The target is Holliday junction branch migration complex subunit RuvA, from Bacillota.

Target sequence: MFEFLRGTIVNKTPGWVVLEIGGVGFMLQVSDSTARELPGVGQEAQVYTYLHVREDALILFGFGTPYERDIFLALLGVEGIGTRTALAALSAFNALDLAQIICSGDATSLRKISGIGKKMAQRVILELKEKLMIDLPEMSPATGMLEEDLAVQALLQLGYSRDEVASALTKVEESGDVGARVRAALEVLRKR

Starting minibinder: DELKEMAEIFIEYAKSESTREFLERILEEPDPEEARKRYKIFVRALGLSEEEAKEFYEYLKNQ

The predicted pose of the binder on its target:
Amino acid sequence: MFEFLRGTIVNKTPGWVVLEIGGVGFMLQVSDSTARELPGVGQEAQVYTYLHVREDALILFGFGTPYERDIFLALLGVEGIGTRTALAALSAFNALDLAQIICSGDATSLRKISGIGKKMAQRVILELKEKLMIDLPEMSPATGMLEEDLAVQALLQLGYSRDEVASALTKVEESGDVGARVRAALEVLRKR
Amino acid sequence: DELKEMAEIFIEYAKSESTREFLERILEEPDPEEARKRYKIFVRALGLSEEEAKEFYEYLKNQ
Repeated sequence: MFEFLRGTIVNKTPGWVVLEIGGVGFMLQVSDSTARELPGVGQEAQVYTYLHVREDALILFGFGTPYERDIFLALLGVEGIGTRTALAALSAFNALDLAQIICSGDATSLRKISGIGKKMAQRVILELKEKLMIDLPEMSPATGMLEEDLAVQALLQLGYSRDEVASALTKVEESGDVGARVRAALEVLRKR
Repeated sequence: DELKEMAEIFIEYAKSESTREFLERILEEPDPEEARKRYKIFVRALGLSEEEAKEFYEYLKNQ
């Protein structure tokens, strides 16, 4: 339902943040890693989301990148791992490190995560090791995403802010392929 | 070693400390197969196919 939310951070606490968008405060549950990497109160942020629907609640989970969300959803796909344990995993290790731990078969590190014991660590590795190494399908981006936005996504993953990317792309000629636009944007960002 | 050259270029453009540290570990990895696995994890995190990431790398390299 929601791919991402972009708004002003109005509250940050361990485990969750509040984004204000048009006078509406959205409460997002986040990993400790994501909370630390998000900007401070008063700053604008874009947070990727997963809406968890329960009979008695709607819970938004927030992630710093689409990849972090992909790892979270992959963990939820393992029998016996719920949202609490998946979020604990991303609080113990950031998304890149967690993916490496799984792909290298490092059960010892997985067992350090609250809610993951010996049997569960082995199941996570068995079920996810190859899944996390599979290349992304070209015709299956996040719903509604255009191909020319791939350069934006790569720059955001490299750590550039939405404002930096938008500002740089505004200074770039519109004619040209995605690669040419990315090159010109990086030249603007590098010179700063 | 093309894979390590690619990682070095992405380090120059990475603003996030955690991303730079991950890429630096690729450079430090003596096992070529393990380095390749880590690189594939990074490429997938970019939201790109391996082919798209190579095009992006070649673009950056020619600057």

Every structure and outcome described here is computed, and none is measured.

The first step, I41Q/R44K, is predicted to bind worse than the starting design, which remains the baseline. Both changes lie in the binder's third helix, where a branched hydrocarbon becomes an amide and one positive side chain replaces another. Neither design can be placed reliably on the target, so contacts offer no explanation.

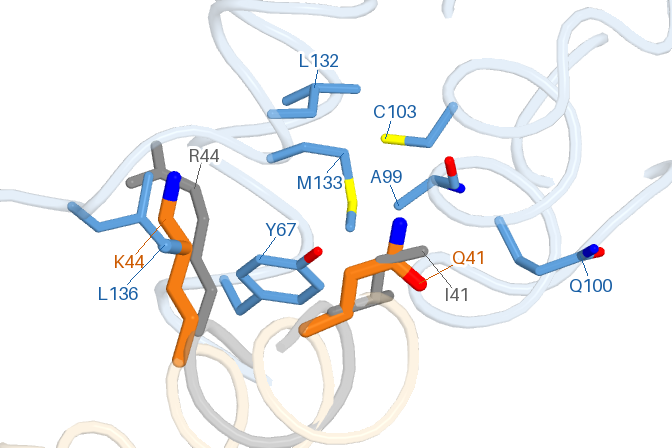
I41Q/R44K, with old side chains in gray, new ones in orange, and target residues including Tyr67, Gln100 and Met133 in blue. In every panel, a dashed line is a polar contact in that particular model; the text counts only contacts that most of the models share.

Y13W/F22Q/Q63K also gives worse predicted binding. It enlarges an aromatic ring in the binder's first helix, removes one from the second and adds a positive side chain at the chain's end. The binding mode is still uncertain, and the changes are dropped.

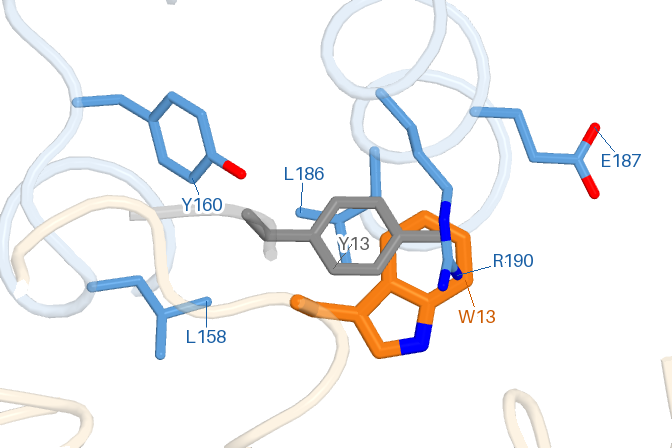
Y13W with target residues Leu158, Tyr160, Leu186 and Arg190.

With K15R, the design is predicted to bind far better and becomes the baseline. A well-defined complex now appears. From the loop after the binder's first helix, Arg15 forms a salt bridge with target Glu164, lies against Gly159 and Tyr160, and donates a hydrogen bond to the backbone of Leu189. Its own backbone pairs with that of target Leu158. Since lysine carries the same charge, the gain probably comes from arginine's longer reach and its flat guanidinium group, which can serve several partners at once.

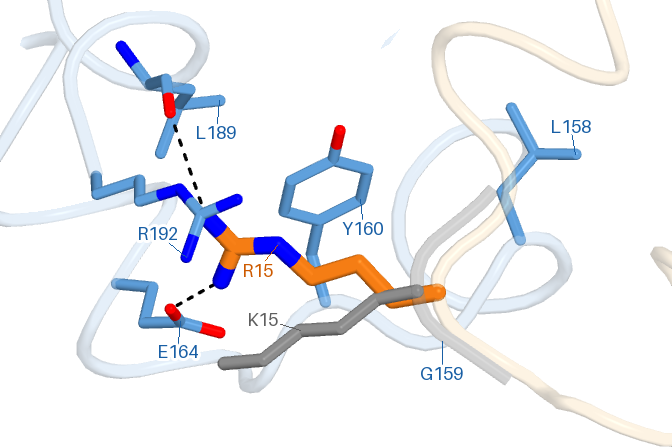
K15R with target residues Leu158, Gly159, Tyr160, Glu164 and Leu189.

R38Y/I41L is predicted to bind far worse and is discarded. Both third-helix positions keep their partners, with Tyr38 adding target Ser104 and Leu41 adding target Leu132. Farther away, binder Ser49 leaves target Glu138, and two hydrogen bonds disappear: binder Arg15 to target Leu189, and the backbone of binder Glu50 to target Asp135. The new shapes may shift the whole binder, gaining local contact at a cost elsewhere.

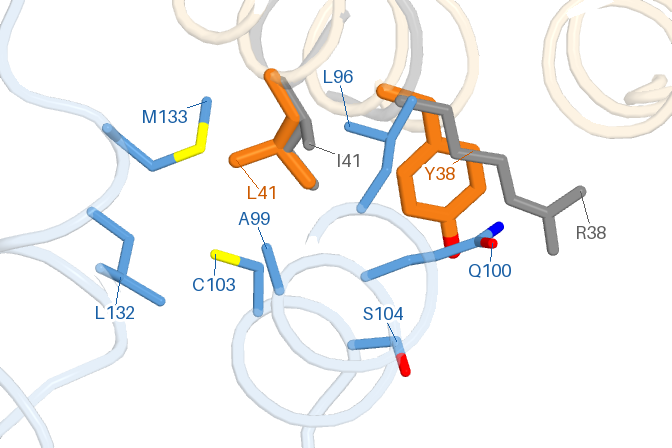
R38Y/I41L with target residues Gln100, Cys103, Ser104, Leu132 and Met133.

Predicted binding is far worse for Y59E, so tyrosine stays. In the binder's fourth helix, Tyr59 rests against target Leu146, Gly179 and Val182 and hydrogen-bonds to the Leu146 backbone. Glutamate touches target Gly179 and Arg183, but gives up the other contacts and brings its negative charge near Asp177. Lost nonpolar packing and charge repulsion are both plausible causes.

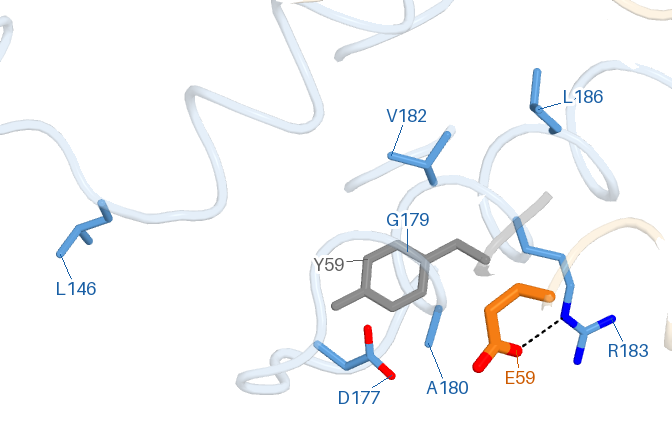
Y59E with target residues Leu146, Asp177, Gly179, Val182 and Arg183.

The next step, A45L/E52D, is predicted to bind far worse, leaving the baseline as it is. Binder Ala45, in the third helix, normally meets target Tyr67. Binder Glu52, in the fourth, touches target Glu138 and Leu146 and hydrogen-bonds to the Met139 backbone. The variant no longer settles convincingly on the target. Leucine may be too bulky or aspartate too short, but the pair does not separate these possibilities.

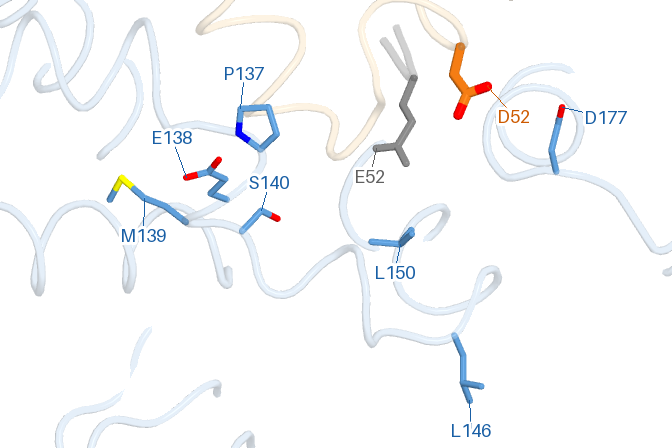
E52D with target residues Glu138, Met139, Leu146 and Leu150.

R25K/K37M is predicted to bind better, and both changes are carried forward. In the binder's third helix, Lys37 touches only target Met133, whereas Met37 also reaches Cys103 and Ser104. In the second helix, Arg25's salt bridge to target Asp97 is lost, and Lys25 has no consistent partner. A flexible, uncharged side chain plausibly suits the cysteine and methionine patch well enough to compensate, although neither change is tested alone. Binder Arg15 also loses its bond to target Leu189, which therefore seems dispensable.

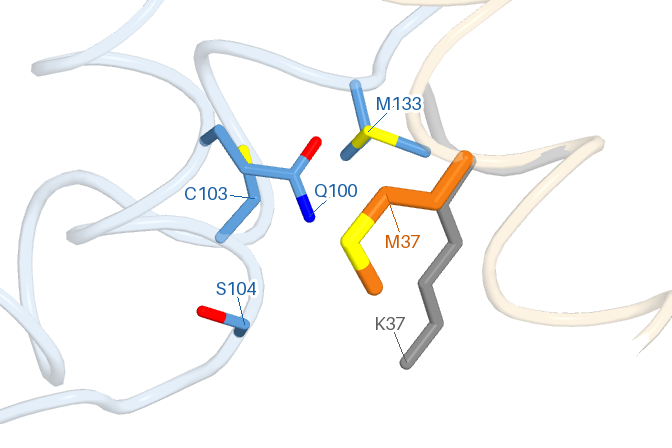
K37M with target residues Gln100, Cys103, Ser104 and Met133.

For R44Q/L46M, both in the third helix, the prediction is far worse binding, and neither change is kept. Binder Arg44 hydrogen-bonds to the target backbone at Lys131 and Ile134 and leans on Leu136, while the shorter glutamine merely touches Pro137. Methionine at binder position 46 retains target Ala154 but exchanges Leu158 for Gln157. Binder Glu50 also parts from target Asp135. Losing arginine's hold on the backbone is a likely contributor.

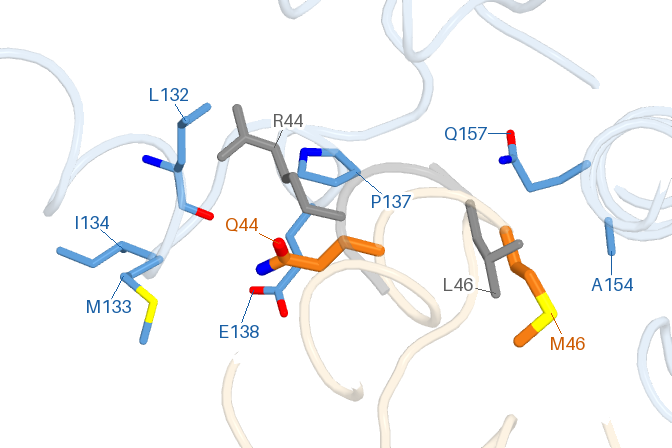
R44Q/L46M with target residues Ile134, Pro137, Ala154 and Gln157.

R15Q/T19F/E52Y is predicted to bind worse and is set aside. Binder Gln15 preserves the backbone pairing with target Leu158 and hydrogen-bonds to Tyr160. It avoids the like charge of target Arg192 but forfeits the Glu164 salt bridge. In the second helix, Phe19 keeps threonine's contact with target Leu96 and adds Gln157. Binder Tyr52 reaches target Leu150 at the expense of glutamate's contacts, including the Met139 hydrogen bond. The lost polar links may outweigh the added packing.

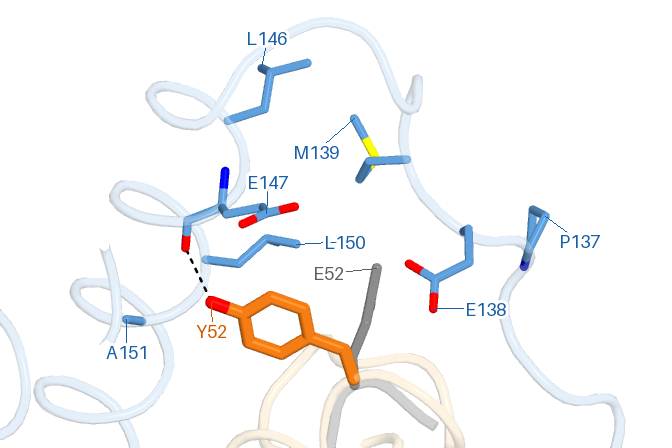
E52Y with target residues Glu138, Met139, Leu146 and Leu150.

Applied to the current baseline, Y59E is again predicted to bind far worse and is rejected. The glutamate touches only target Arg183, abandoning Leu146 and Gly179, and binder Glu50 separates from target Asp135. New contacts from binder Phe56 to target Val182 and binder Gln63 to target Glu187 do not compensate. No close approach to target Asp177 appears this time, which suggests that losing the ring's contacts is the common cause.

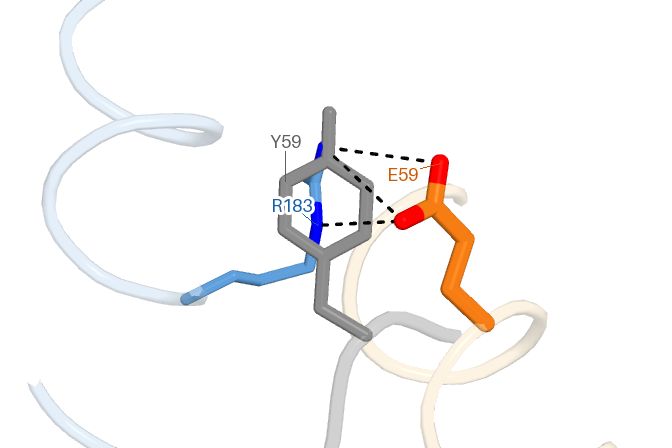
Y59E beside target Arg183, with the old binder laid onto the new pose.

E8R leaves predicted binding about the same, and the baseline keeps glutamate. Neither side chain at this first-helix position engages the target consistently, which probably explains why even a charge reversal matters so little.

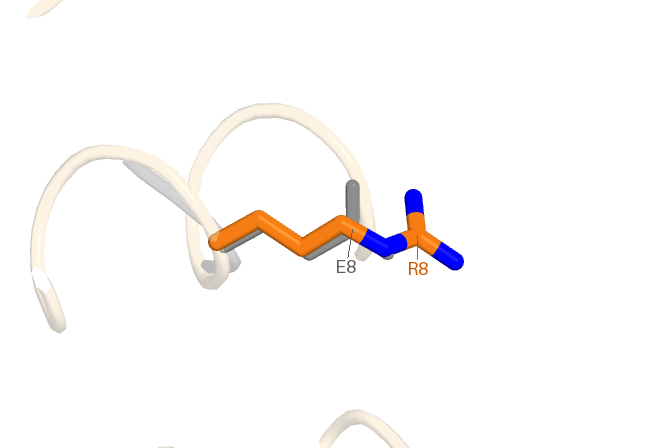
E8R, with no target residue close enough to be drawn.

With T19Q/R38M/Y59W, the design is predicted to bind better, and all three changes enter the baseline. Binder Gln19 leaves target Leu96 to hydrogen-bond with the Gln157 backbone and lie against Leu158, while binder Phe42 moves from Leu158 to Leu96. Binder Met38 keeps arginine's contact with target Gln100, to which binder Lys25 now forms a hydrogen bond. Binder Trp59 trades tyrosine's contacts for packing against target Glu147, Ala151 and Val182. No single change can take the credit, but position 59 appears to need a broad ring more than tyrosine's hydrogen bond.

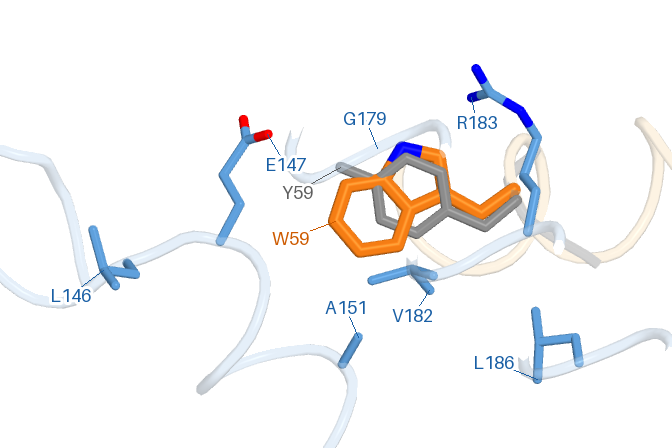
Y59W with target residues Leu146, Glu147, Ala151 and Val182.

E12Y is predicted to bind far worse and is not retained. In the binder's first helix, Glu12 forms a salt bridge with target Arg190, which tyrosine replaces with simple packing. The effects spread: binder Gln19 leaves target Leu158, binder Arg44 loses its bond to target Ile134, and binder Glu50 loses its backbone bond to target Asp135. The missing charge, a displacement by the ring, or both could be responsible.

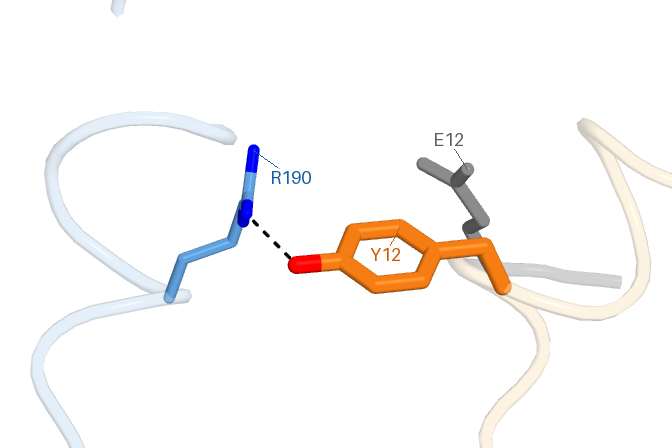
E12Y with target Arg190.

Predicted binding is essentially unchanged by E12I/E34K/Q63L, so the baseline stands. Binder Ile12 only grazes target Arg190, and position 34 in the third helix remains marginal near target Gln100. At the binder's end, Leu63 settles against target Arg183 and Leu186, where glutamine only brushes Glu187. Binder Lys25 and Met37 lose their links to target Gln100 and Ser104, respectively. The Arg190 salt bridge thus vanishes here without a net penalty. Either the leucine compensates, or the trouble with binder Tyr12 lies largely in its bulk.

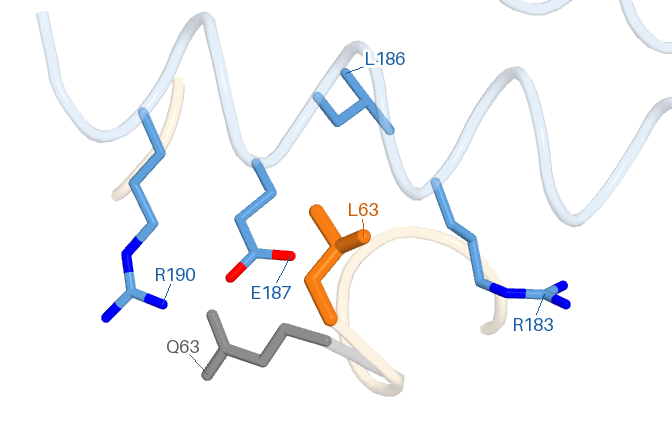
Q63L with target residues Arg183, Leu186, Glu187 and Arg190.

F22L/G47F/L60E is predicted to bind far worse and is dropped. In the baseline, binder Phe22 covers target Leu96 and Gln100, Gly47 in a binder loop skims target Leu136, and fourth-helix Leu60 meets target Leu186. The variant has no dependable placement. Shrinking a ring, crowding a loop and putting a charge against leucine could each contribute.

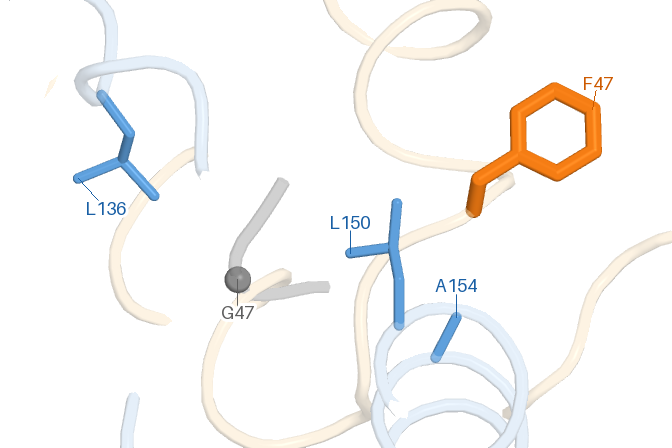
G47F with target residues Leu136, Leu150 and Ala154, the variant laid onto the earlier design's pose.

The best design overall carries K15R/T19Q/R25K/K37M/R38M/Y59W. It has a confidently modelled interface and is predicted to bind far better than the start.

Final sequence: DELKEMAEIFIEYARSESQREFLEKILEEPDPEEARMMYKIFVRALGLSEEEAKEFYEWLKNQ

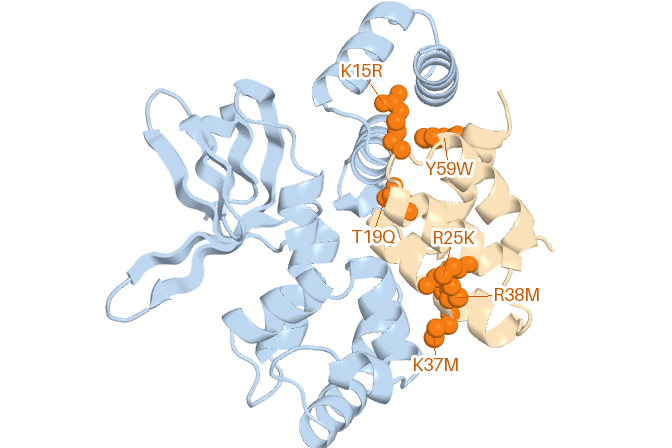
The whole final complex, with the target in pale blue, the binder in pale orange and side chains that differ from the start as orange spheres.

Against this target, the predictions most clearly favor arginine at binder position 15, facing target Tyr160 and Glu164, and a large aromatic residue at 59, near target Val182. Evidence from combined changes supports binder Arg44 and Glu52, long side chains that reach the target backbone at Ile134 and Met139, and binder Gln19, which does the same at Gln157. The favored nonpolar surface places binder Phe22, Met37, Met38, Ile41 and Phe42 over target Leu96, Gln100, Cys103 and Met133. Binder Leu46, Leu48, Phe56 and Leu60 cover target Leu150, Ala154, Leu158 and Leu186.

The predictions disfavor glutamate at binder position 59 and tyrosine at 12, where glutamate pairs with target Arg190 but may be replaceable. Less certainly, they disfavor added bulk at 45 or 47 and a negative charge at 60. They also favor preserving the backbone hydrogen bond from binder Glu50 to target Asp135, whose loss repeatedly accompanies far worse predicted binding, even when the change lies in another helix.